Swapping side chains on a nanobody against an Azospirillaceae regulator

A phenylalanine juts from a helix of our target, a sensory transduction regulator from Azospirillaceae. Around its greasy ring lie aspartates, a strand and loops, which make up the site facing our nanobody. All structures and changes in binding described here are computed, and none has been measured.

Target sequence: MSRILLTALVAITLTGPARAQTADQPPDPGFSLEVRGGPTDIPPEQFRRDVLAALPPDLLDPARNFTRADGYQRDGRYRMVLLFHRGAEEVATGNLCTAAQAQTLPAPPAKLKDLRSTTHLVAAFCENNKPRASARDQTVGETGPQQASFRFLVADVAKQLFPSGFDVLPGVGAAAPVASP

Starting nanobody: QVQLVESGGGLVQPGGSLRLSCAASGFISSLGAVAWFRQAPGKEREGVSWLLLIDGSTTYVDSVKDRFTISRHNANNTVYLQMNMLKPEDTAIYYCAARKGHHPSSYPERYQYWGQGTQVTVSS

The two are predicted to dock like this:
């Protein structure tokens, strides 16, 4: 007498979950964060998380950041582009909002100990390929994501991109977008 | 609003020493960093030494490291630059500069407050 085995085979091919924020990661600010030119001894995705953690906390506040407001629909047109490089001199970067400019600068070696260890940060806030704002700054001496000088550099440059606060779209004439109907 | 006044420049022989002072007054609680810049004839203004006020950390360009020491006196709001083993290439106008930011920027445009400058001349 054969036994009937009921096997419920549920083979659901679920795509991996969307990159949801976890308790161990800082929240995204509601626009893309593109980070280039990090130290060669830090994995690029880890460096991006370190930069995200260094951004001003106002970027997480819906009252202070229009891309976090209720009803704002994230459509991919806004991004903050941060390009790090090391060396005694700043390298001309052109328009950071275009793909060609995004690929022009290799990261310098992280182990330089003099003016060649100066960390330069060049940044743009982009609407598609158009820079709404640009900023630059630098910190002299050895610095990395665990150093206070690194975090202050990142925060200062982010604030330079938004001189009227993160609730105001930078550039000519535009008020912060109202949430979509 | 901050005012900075440098003093202590002068003429010195190679191998000699000078101590520059930068006295700060006004709303100095807003400051995050103090730096010394210098400008030699025909050259751009360049950063030399930095003091971060939040933790007292110091940074130097390589050409002055181990010869120059930046420090502050806790009681009198004065930042010093002790310059030892001076060389003719150290001849410049030295400027004290301060900023609200807390990282040592070498960009002069990131500094909100500047002194008038003090001449240092190292005769060969």
């Amino acid at each position: 007498m054969s036994r009937i085995l009921l096997t419920a085979l549920v083979a659901i091919t679920l795509t991996g979950p969307a990159r949801a924020q976890t308790a161990d990661q800082p929240p995204d600010p509601g626009f893309s964060l593109e980070v280039r030119g990090g130290p060669t001894d830090i994995p690029p995705e880890q460096f991006r998380r370190d930069v995200l953690a260094a951004l001003p906390p106002d970027l997480l506040d819906p009252a202070r950041n229009f891309t976090r407001a209720d009803g704002y629909q994230r459509d991919g047109r806004y991004r903050m582009v941060l390009l790090f490089h090391r060396g005694a001199e700043e390298v001309a970067t052109g328009n950071l909002c275009t793909a060609a400019q995004a690929q022009t600068l290799p990261a310098p070696p992280a182990k330089l100990k003099d003016l060649r260890s100066t960390t330069h940060l060049v940044a743009a806030f982009c609407e598609n390929n158009k820079p709404r704002a640009s900023a630059r700054d630098q910190t002299v001496g050895e610095t990395g994501p665990q150093q206070a000088s690194f975090r202050f550099l990142v925060a200062d440059v982010a604030k330079q991109l938004f001189p009227s606060g993160f609730d105001v779209l930078p550039g000519v004439g535009a008020a912060a977008p109202v949430a979509s109907p | 609003q901050v005012q900075l006044v440098e003093s202590g420049g002068g003429l010195v022989q190679p191998g000699g020493s000078l101590r520059l002072s930068c006295a700060a007054s006004g709303f100095i609680s807003s400051l995050g960093a103090v730096a010394w810049f210098r400008q030699a004839p025909g050259k751009e203004r360049e950063g030399v030494s930095w003091l971060l006020l939040i933790d007292g950390s110091t940074t130097y360009v390589d050409s002055v490291k181990d010869r120059f020491t930046i420090s502050r006196h806790n009681a009198n709001n004065t930042v010093y630059l002790q310059m030892n083993m001076l060389k003719p290439e150290d001849t410049a106008i030295y400027y004290c500069a301060a900023r609200k930011g807390h990282h040592p920027s070498s960009y002069p445009e990131r500094y909100q407050y500047w002194g008038q400058g003090t001449q240092v001349t190292v005769s060969s």

Numbering runs sequentially along each chain, without an antibody scheme, so that phenylalanine is target Phe152. The binder's CDR2 and CDR3 loops both touch it, and CDR3 also follows the target from Arg136 to Val140. Each trial makes swaps in the template, the best design so far.

Trial 1. What if binder His102 goes to Pro and Pro104 to Leu, both in CDR3?

Prediction: The pair is expected to hurt badly. In the template, His102 rests on target Phe152 and Pro104 makes a backbone hydrogen bond with target Val140. The variant cannot be placed reliably. Proline restricts the backbone, so moving it may reshape the loop.

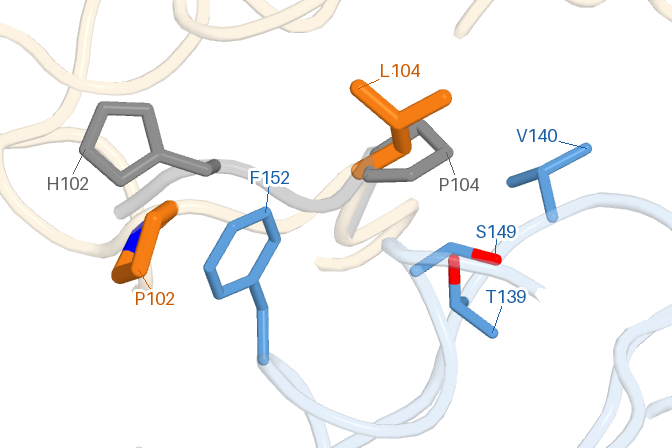
Binder Pro104 to Leu and His102 to Pro, with old side chains gray, new ones orange, and target Thr139, Val140, Ser149 and Phe152 blue. Only one of the repeated predictions is pictured each time, with dashes for its possible hydrogen bonds; some don't hold up in repeat predictions, and the text doesn't count them.

Trial 2. How about binder His102 to Val and His103 to Arg?

Prediction: This is a far poorer predicted binder, with no dependable placement. The template's His103 hydrogen bonds to target Asp137 and nestles among target Thr139, Ser149, Phe152, Leu153 and Asp156. Arginine complements the acids but may be too long for this niche, and His102's ring is lost as well.

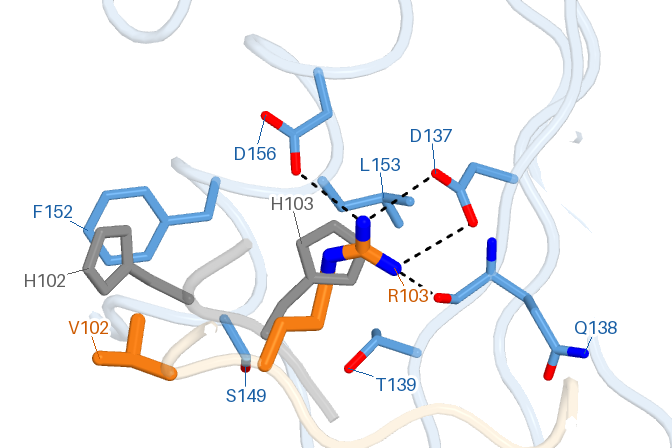
Binder His103 to Arg and His102 to Val near target Asp137, Phe152 and Asp156.

Trial 3. What comes of binder Trp50 to Tyr in CDR2, with Pro104 to His and Glu109 to Asp in CDR3?

Prediction: These swaps are predicted to diminish binding greatly. Trp50 and Pro104 originally meet target Val140, while Glu109 forms a salt bridge with target Arg136. A smaller ring, a looser loop or a shorter acid could each be responsible, but the new contacts are too uncertain to say.

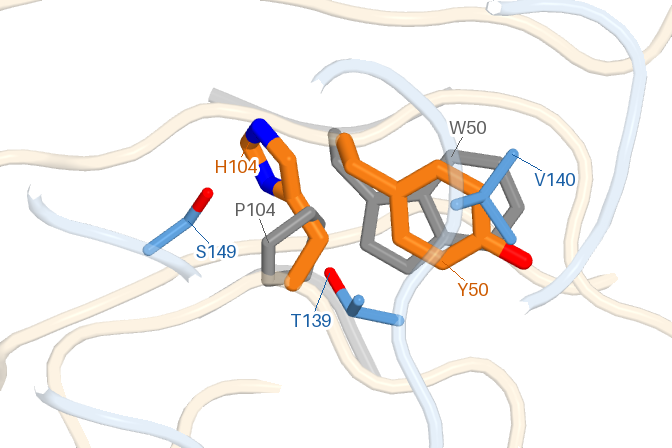
Binder Pro104 to His and Trp50 to Tyr near target Thr139, Val140 and Ser149.

Trial 4. What about binder His102 to Met and Arg110 to Thr in CDR3?

Prediction: The combination is predicted to be very harmful. Besides replacing the ring on target Phe152, it removes Arg110's salt bridges to target Asp137 and Asp156, which a short, neutral threonine cannot form. No convincing complex emerges.

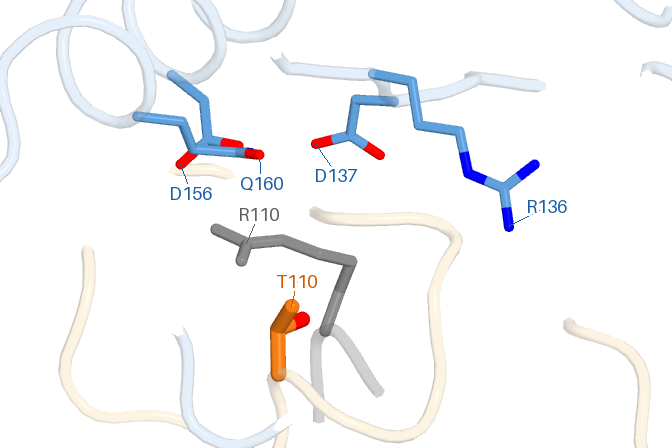
Binder Arg110 to Thr near target Arg136, Asp137, Asp156 and Gln160.

Trial 5. What if binder Ile54 goes to Leu in CDR2 and Ser105 to Thr in CDR3?

Prediction: The pair is expected to help. Leu54 keeps isoleucine's contact with target Phe152. Thr105 retains the hydrogen bond to target Asp137 and adds one to the backbone of target Gln138, perhaps because branching steadies its hydroxyl. Although binder Arg99 loses its salt bridge to target Asp137, both swaps enter the template.

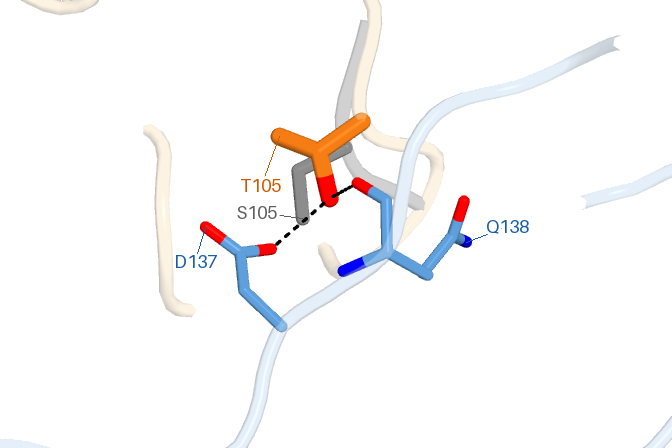
Binder Ser105 to Thr beside target Asp137 and Gln138.

Trial 6. How do binder Tyr107 to Gly and Arg110 to Asn fare in CDR3?

Prediction: They make a much poorer predicted binder, whose position is unresolved. The template's Tyr107 lies along the target strand and hydrogen bonds to target Glu90 and Arg136, while Arg110 pairs with target Asp137. Losing ring and charge together probably leaves this stretch poorly supported.

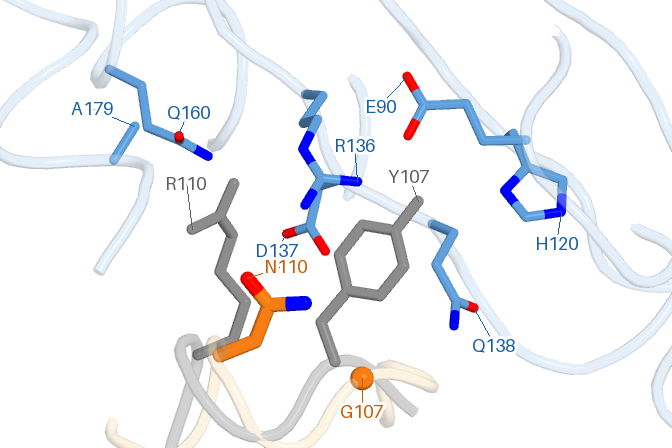
Binder Tyr107 to Gly and Arg110 to Asn, overlaid on the template's pose, near target Glu90, Arg136 and Asp137.

Trial 7. What follows from binder Pro104 to Asn, Thr105 to Ser and Pro108 to Ala in CDR3?

Prediction: The set is expected to hurt greatly. Asn104 makes a backbone hydrogen bond to target Thr139 but lacks proline's bond and packing with target Val140. Ser105 holds target Asp137 and releases target Gln138. Neither residue at binder position 108 steadily touches the target, though neighbouring Tyr107 loses its bond to target Arg136. Removing the prolines may slacken the loop.

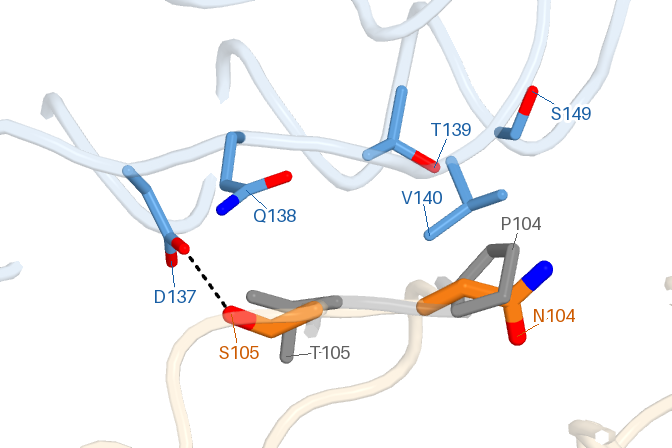
Binder Pro104 to Asn and Thr105 to Ser along target Asp137 through Val140.

Trial 8. What about binder Trp50 to Met and His103 to Gln?

Prediction: These are predicted to diminish binding sharply, and the variant has no trustworthy placement. Flexible chains replace the ring on target Val140 and the ring bonded to target Asp137. Glutamine can still hydrogen bond, so shape may matter as well as polarity.

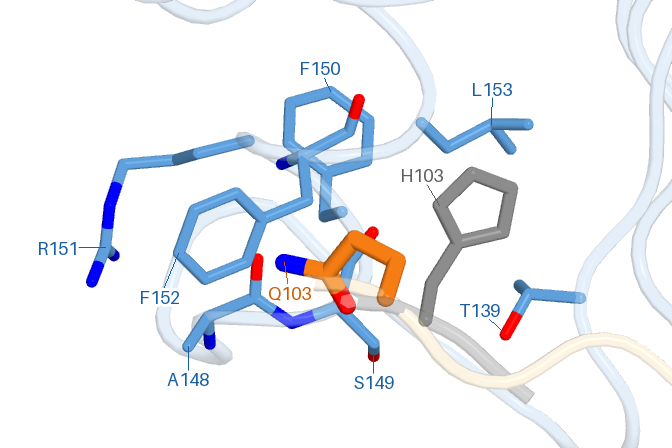
Binder His103 to Gln, overlaid on the template's pose, near target Thr139, Ser149, Phe152 and Leu153.

Trial 9. What if binder Leu54 goes to Gln and His103 to Met?

Prediction: The pair is predicted to be highly harmful. Glutamine puts a polar group where leucine meets target Phe152, and methionine cannot reproduce histidine's hydrogen bond to target Asp137. Either could explain why no clear binding arrangement appears.

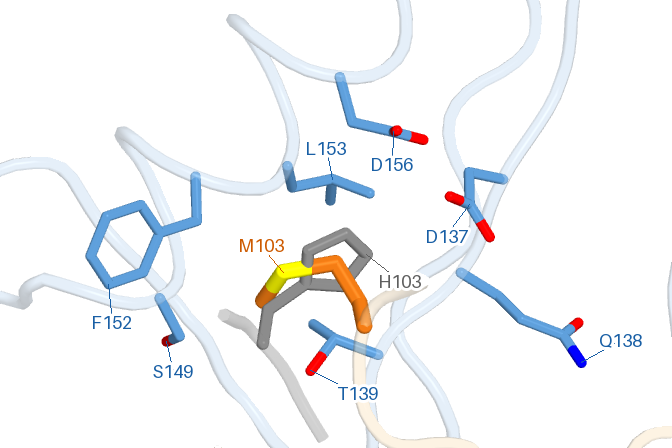
Binder His103 to Met among target Asp137, Thr139, Leu153 and Asp156.

Trial 10. How about binder Arg99 to Ser, Gly101 to Arg and Thr105 to Ser in CDR3?

Prediction: The swaps are predicted to be harmless, with no clear gain. Ser99 gives up a salt bridge to target Asp156, while Arg101 forms one to target Asp137 where glycine has no steady contact. Ser105 only grazes the target, losing threonine's hydrogen bonds. The relocated charge may offset these losses, and the template stays unchanged.

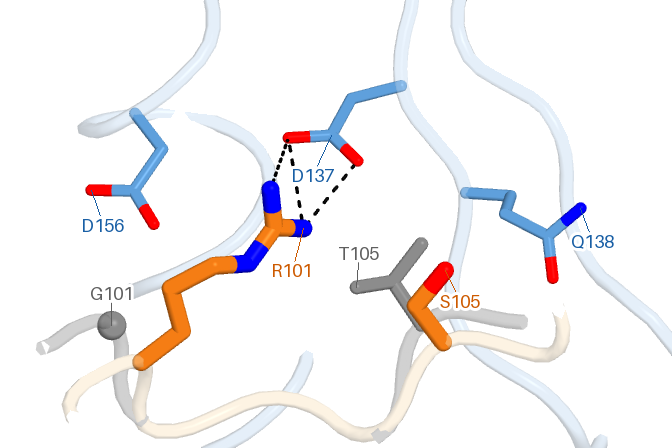
Binder Thr105 to Ser and Gly101 to Arg near target Asp137, Gln138 and Asp156.

Trial 11. What comes of binder Ala33 to Val in CDR1 and Gly101 to Pro?

Prediction: Together they are predicted to boost binding. Unlike glycine, Pro101 presses against target Phe152, taking over from binder His102. The nanobody shifts, bringing its Leu52 and Leu54 against target Ala148, while its Arg99 and Thr105 lose their bonds to the target aspartates. Binder position 33 has no steady contact before or after, so any effect there is probably indirect. Both swaps join the template.

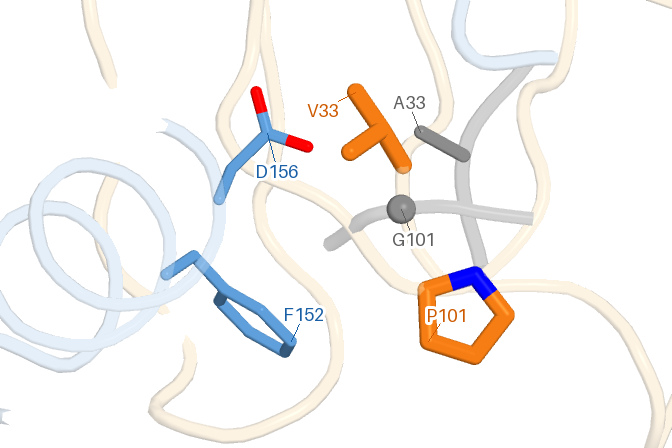
Binder Gly101 to Pro and Ala33 to Val with target Phe152 and Asp156.

Trial 12. What if binder Val33 returns to Ala and His102 goes to Pro?

Prediction: This is expected to hurt severely, and the complex becomes uncertain. In the template, His102 now leans on target Asp156, while Val33 has no lasting target contact. A proline directly after binder Pro101 may distort the loop, though the reversion could also contribute.

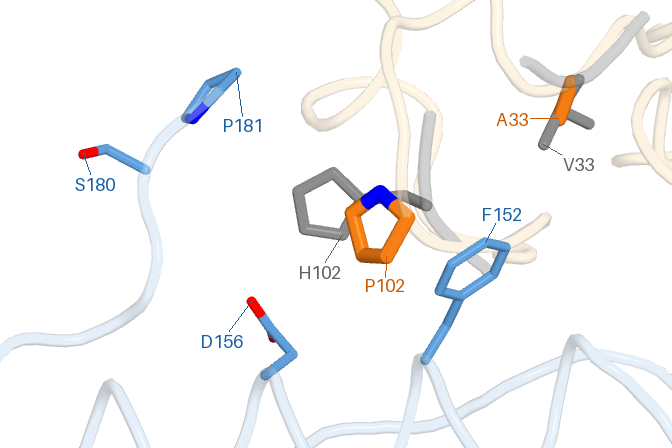
Binder His102 to Pro and Val33 to Ala with target Phe152 and Asp156.

Trial 13. How do binder Leu52 to Val in CDR2, and Ser106 to Ala and Arg110 to Lys in CDR3, fare?

Prediction: The result is a better predicted binder. Ala106 trades serine's hydrogen bond to target Gln138 for packing against target Lys111. The shorter Val52 only brushes target Ala148, and Lys110 drops the bond that arginine now makes to the backbone of target Val178. Elsewhere, binder framework residues Glu44 and Arg45 gain a salt bridge and a backbone hydrogen bond, respectively, with target Lys111, and binder Trp50 reaches target Leu115. This new hold may outweigh the losses, which include some packing on target Phe152. All three swaps carry forward.

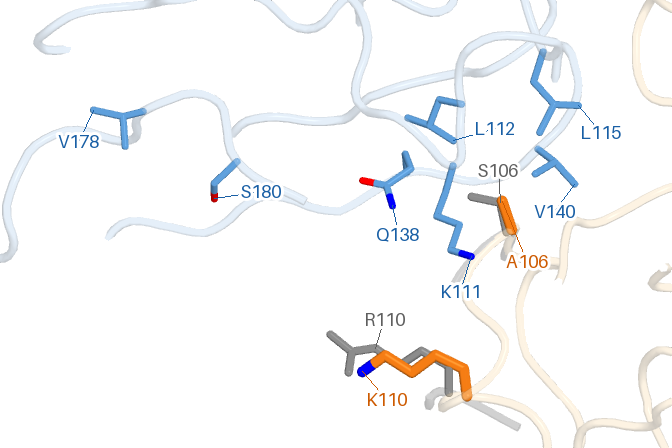
Binder Ser106 to Ala and Arg110 to Lys with target Lys111, Gln138 and Val178.

Trial 14. What about binder Leu54 to Val and Pro101 to Gly?

Prediction: The pair is predicted to diminish binding steeply. Val54 loses leucine's contact with target Ala148 and merely skims target Phe152, which Gly101 leaves altogether. Binder His102 returns to that ring, but the framework bonds to target Lys111 vanish. The template's leucine and proline may therefore help orient the whole nanobody.

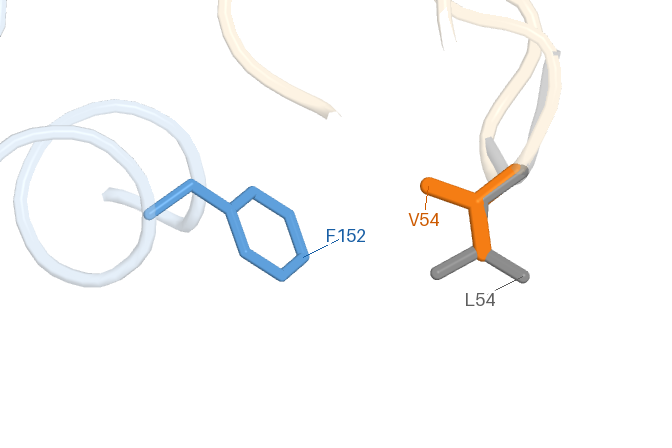
Binder Leu54 to Val near target Phe152, with the old binder overlaid on the new pose.

Trial 15. What if binder Trp50 goes to Tyr and Tyr107 to Ser?

Prediction: These swaps are expected to hurt. Tyr50 still touches target Val140 but no longer target Leu115, and Ser107 lacks tyrosine's contact with target Lys111. The framework bonds to that lysine also disappear, suggesting that the larger rings help bridge to this side of the site.

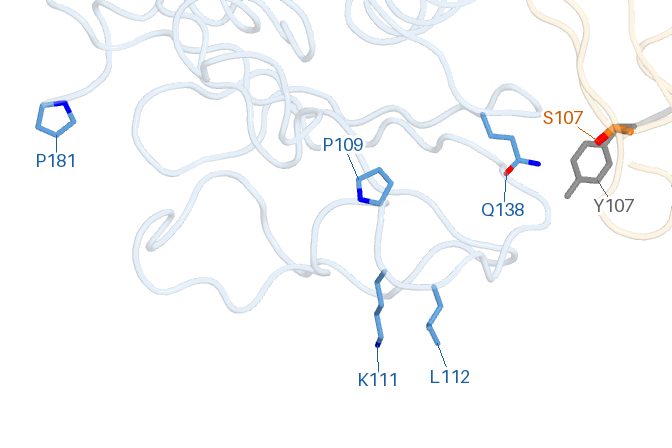
Binder Tyr107 to Ser near target Pro109, Lys111 and Leu112.

The best design overall comes from trial 13 and is a far better predicted binder than the start, with a confidently modelled interface. It carries Ala33 to Val, Leu52 to Val, Ile54 to Leu, Gly101 to Pro, Ser105 to Thr, Ser106 to Ala and Arg110 to Lys.

Final nanobody: QVQLVESGGGLVQPGGSLRLSCAASGFISSLGVVAWFRQAPGKEREGVSWLVLLDGSTTYVDSVKDRFTISRHNANNTVYLQMNMLKPEDTAIYYCAARKPHHPTAYPEKYQYWGQGTQVTVSS

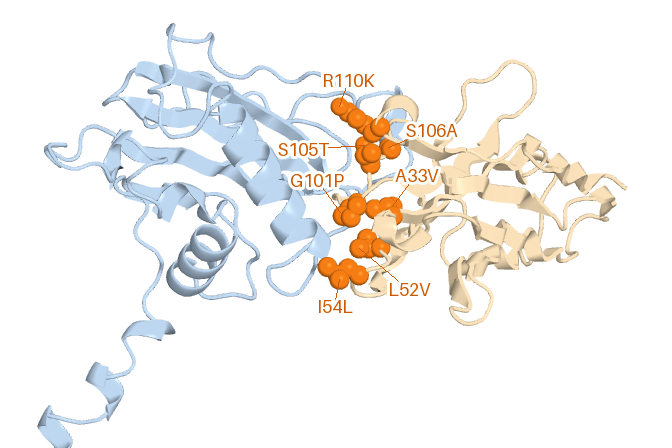
The final complex, with the target pale blue, the binder pale orange and side chains that differ from the start as orange spheres.

What does this target want? The predictions favor a firmly shaped CDR3: Pro101 against target Phe152, His102 against target Asp156, His103 between helix and strand with a bond to target Asp137, and Pro104 pairing backbones with target Val140. In CDR2 they favor broad Trp50 across target Leu115 and Val140, and nonpolar Leu54 on target Ala148. Small Ala106, aromatic Tyr107 and acidic Glu44 surround target Lys111, while framework Val61, Asp62 and Ser63 meet the loop around target Asp114.

Swaps always come in groups here, so each individual preference is an inference. Still, every trial replacing binder Trp50, His102, His103, Pro104 or Tyr107 gives a poorer predicted binder. The predictions favor leaving those rings intact, avoiding a looser CDR3, and making modest changes around them.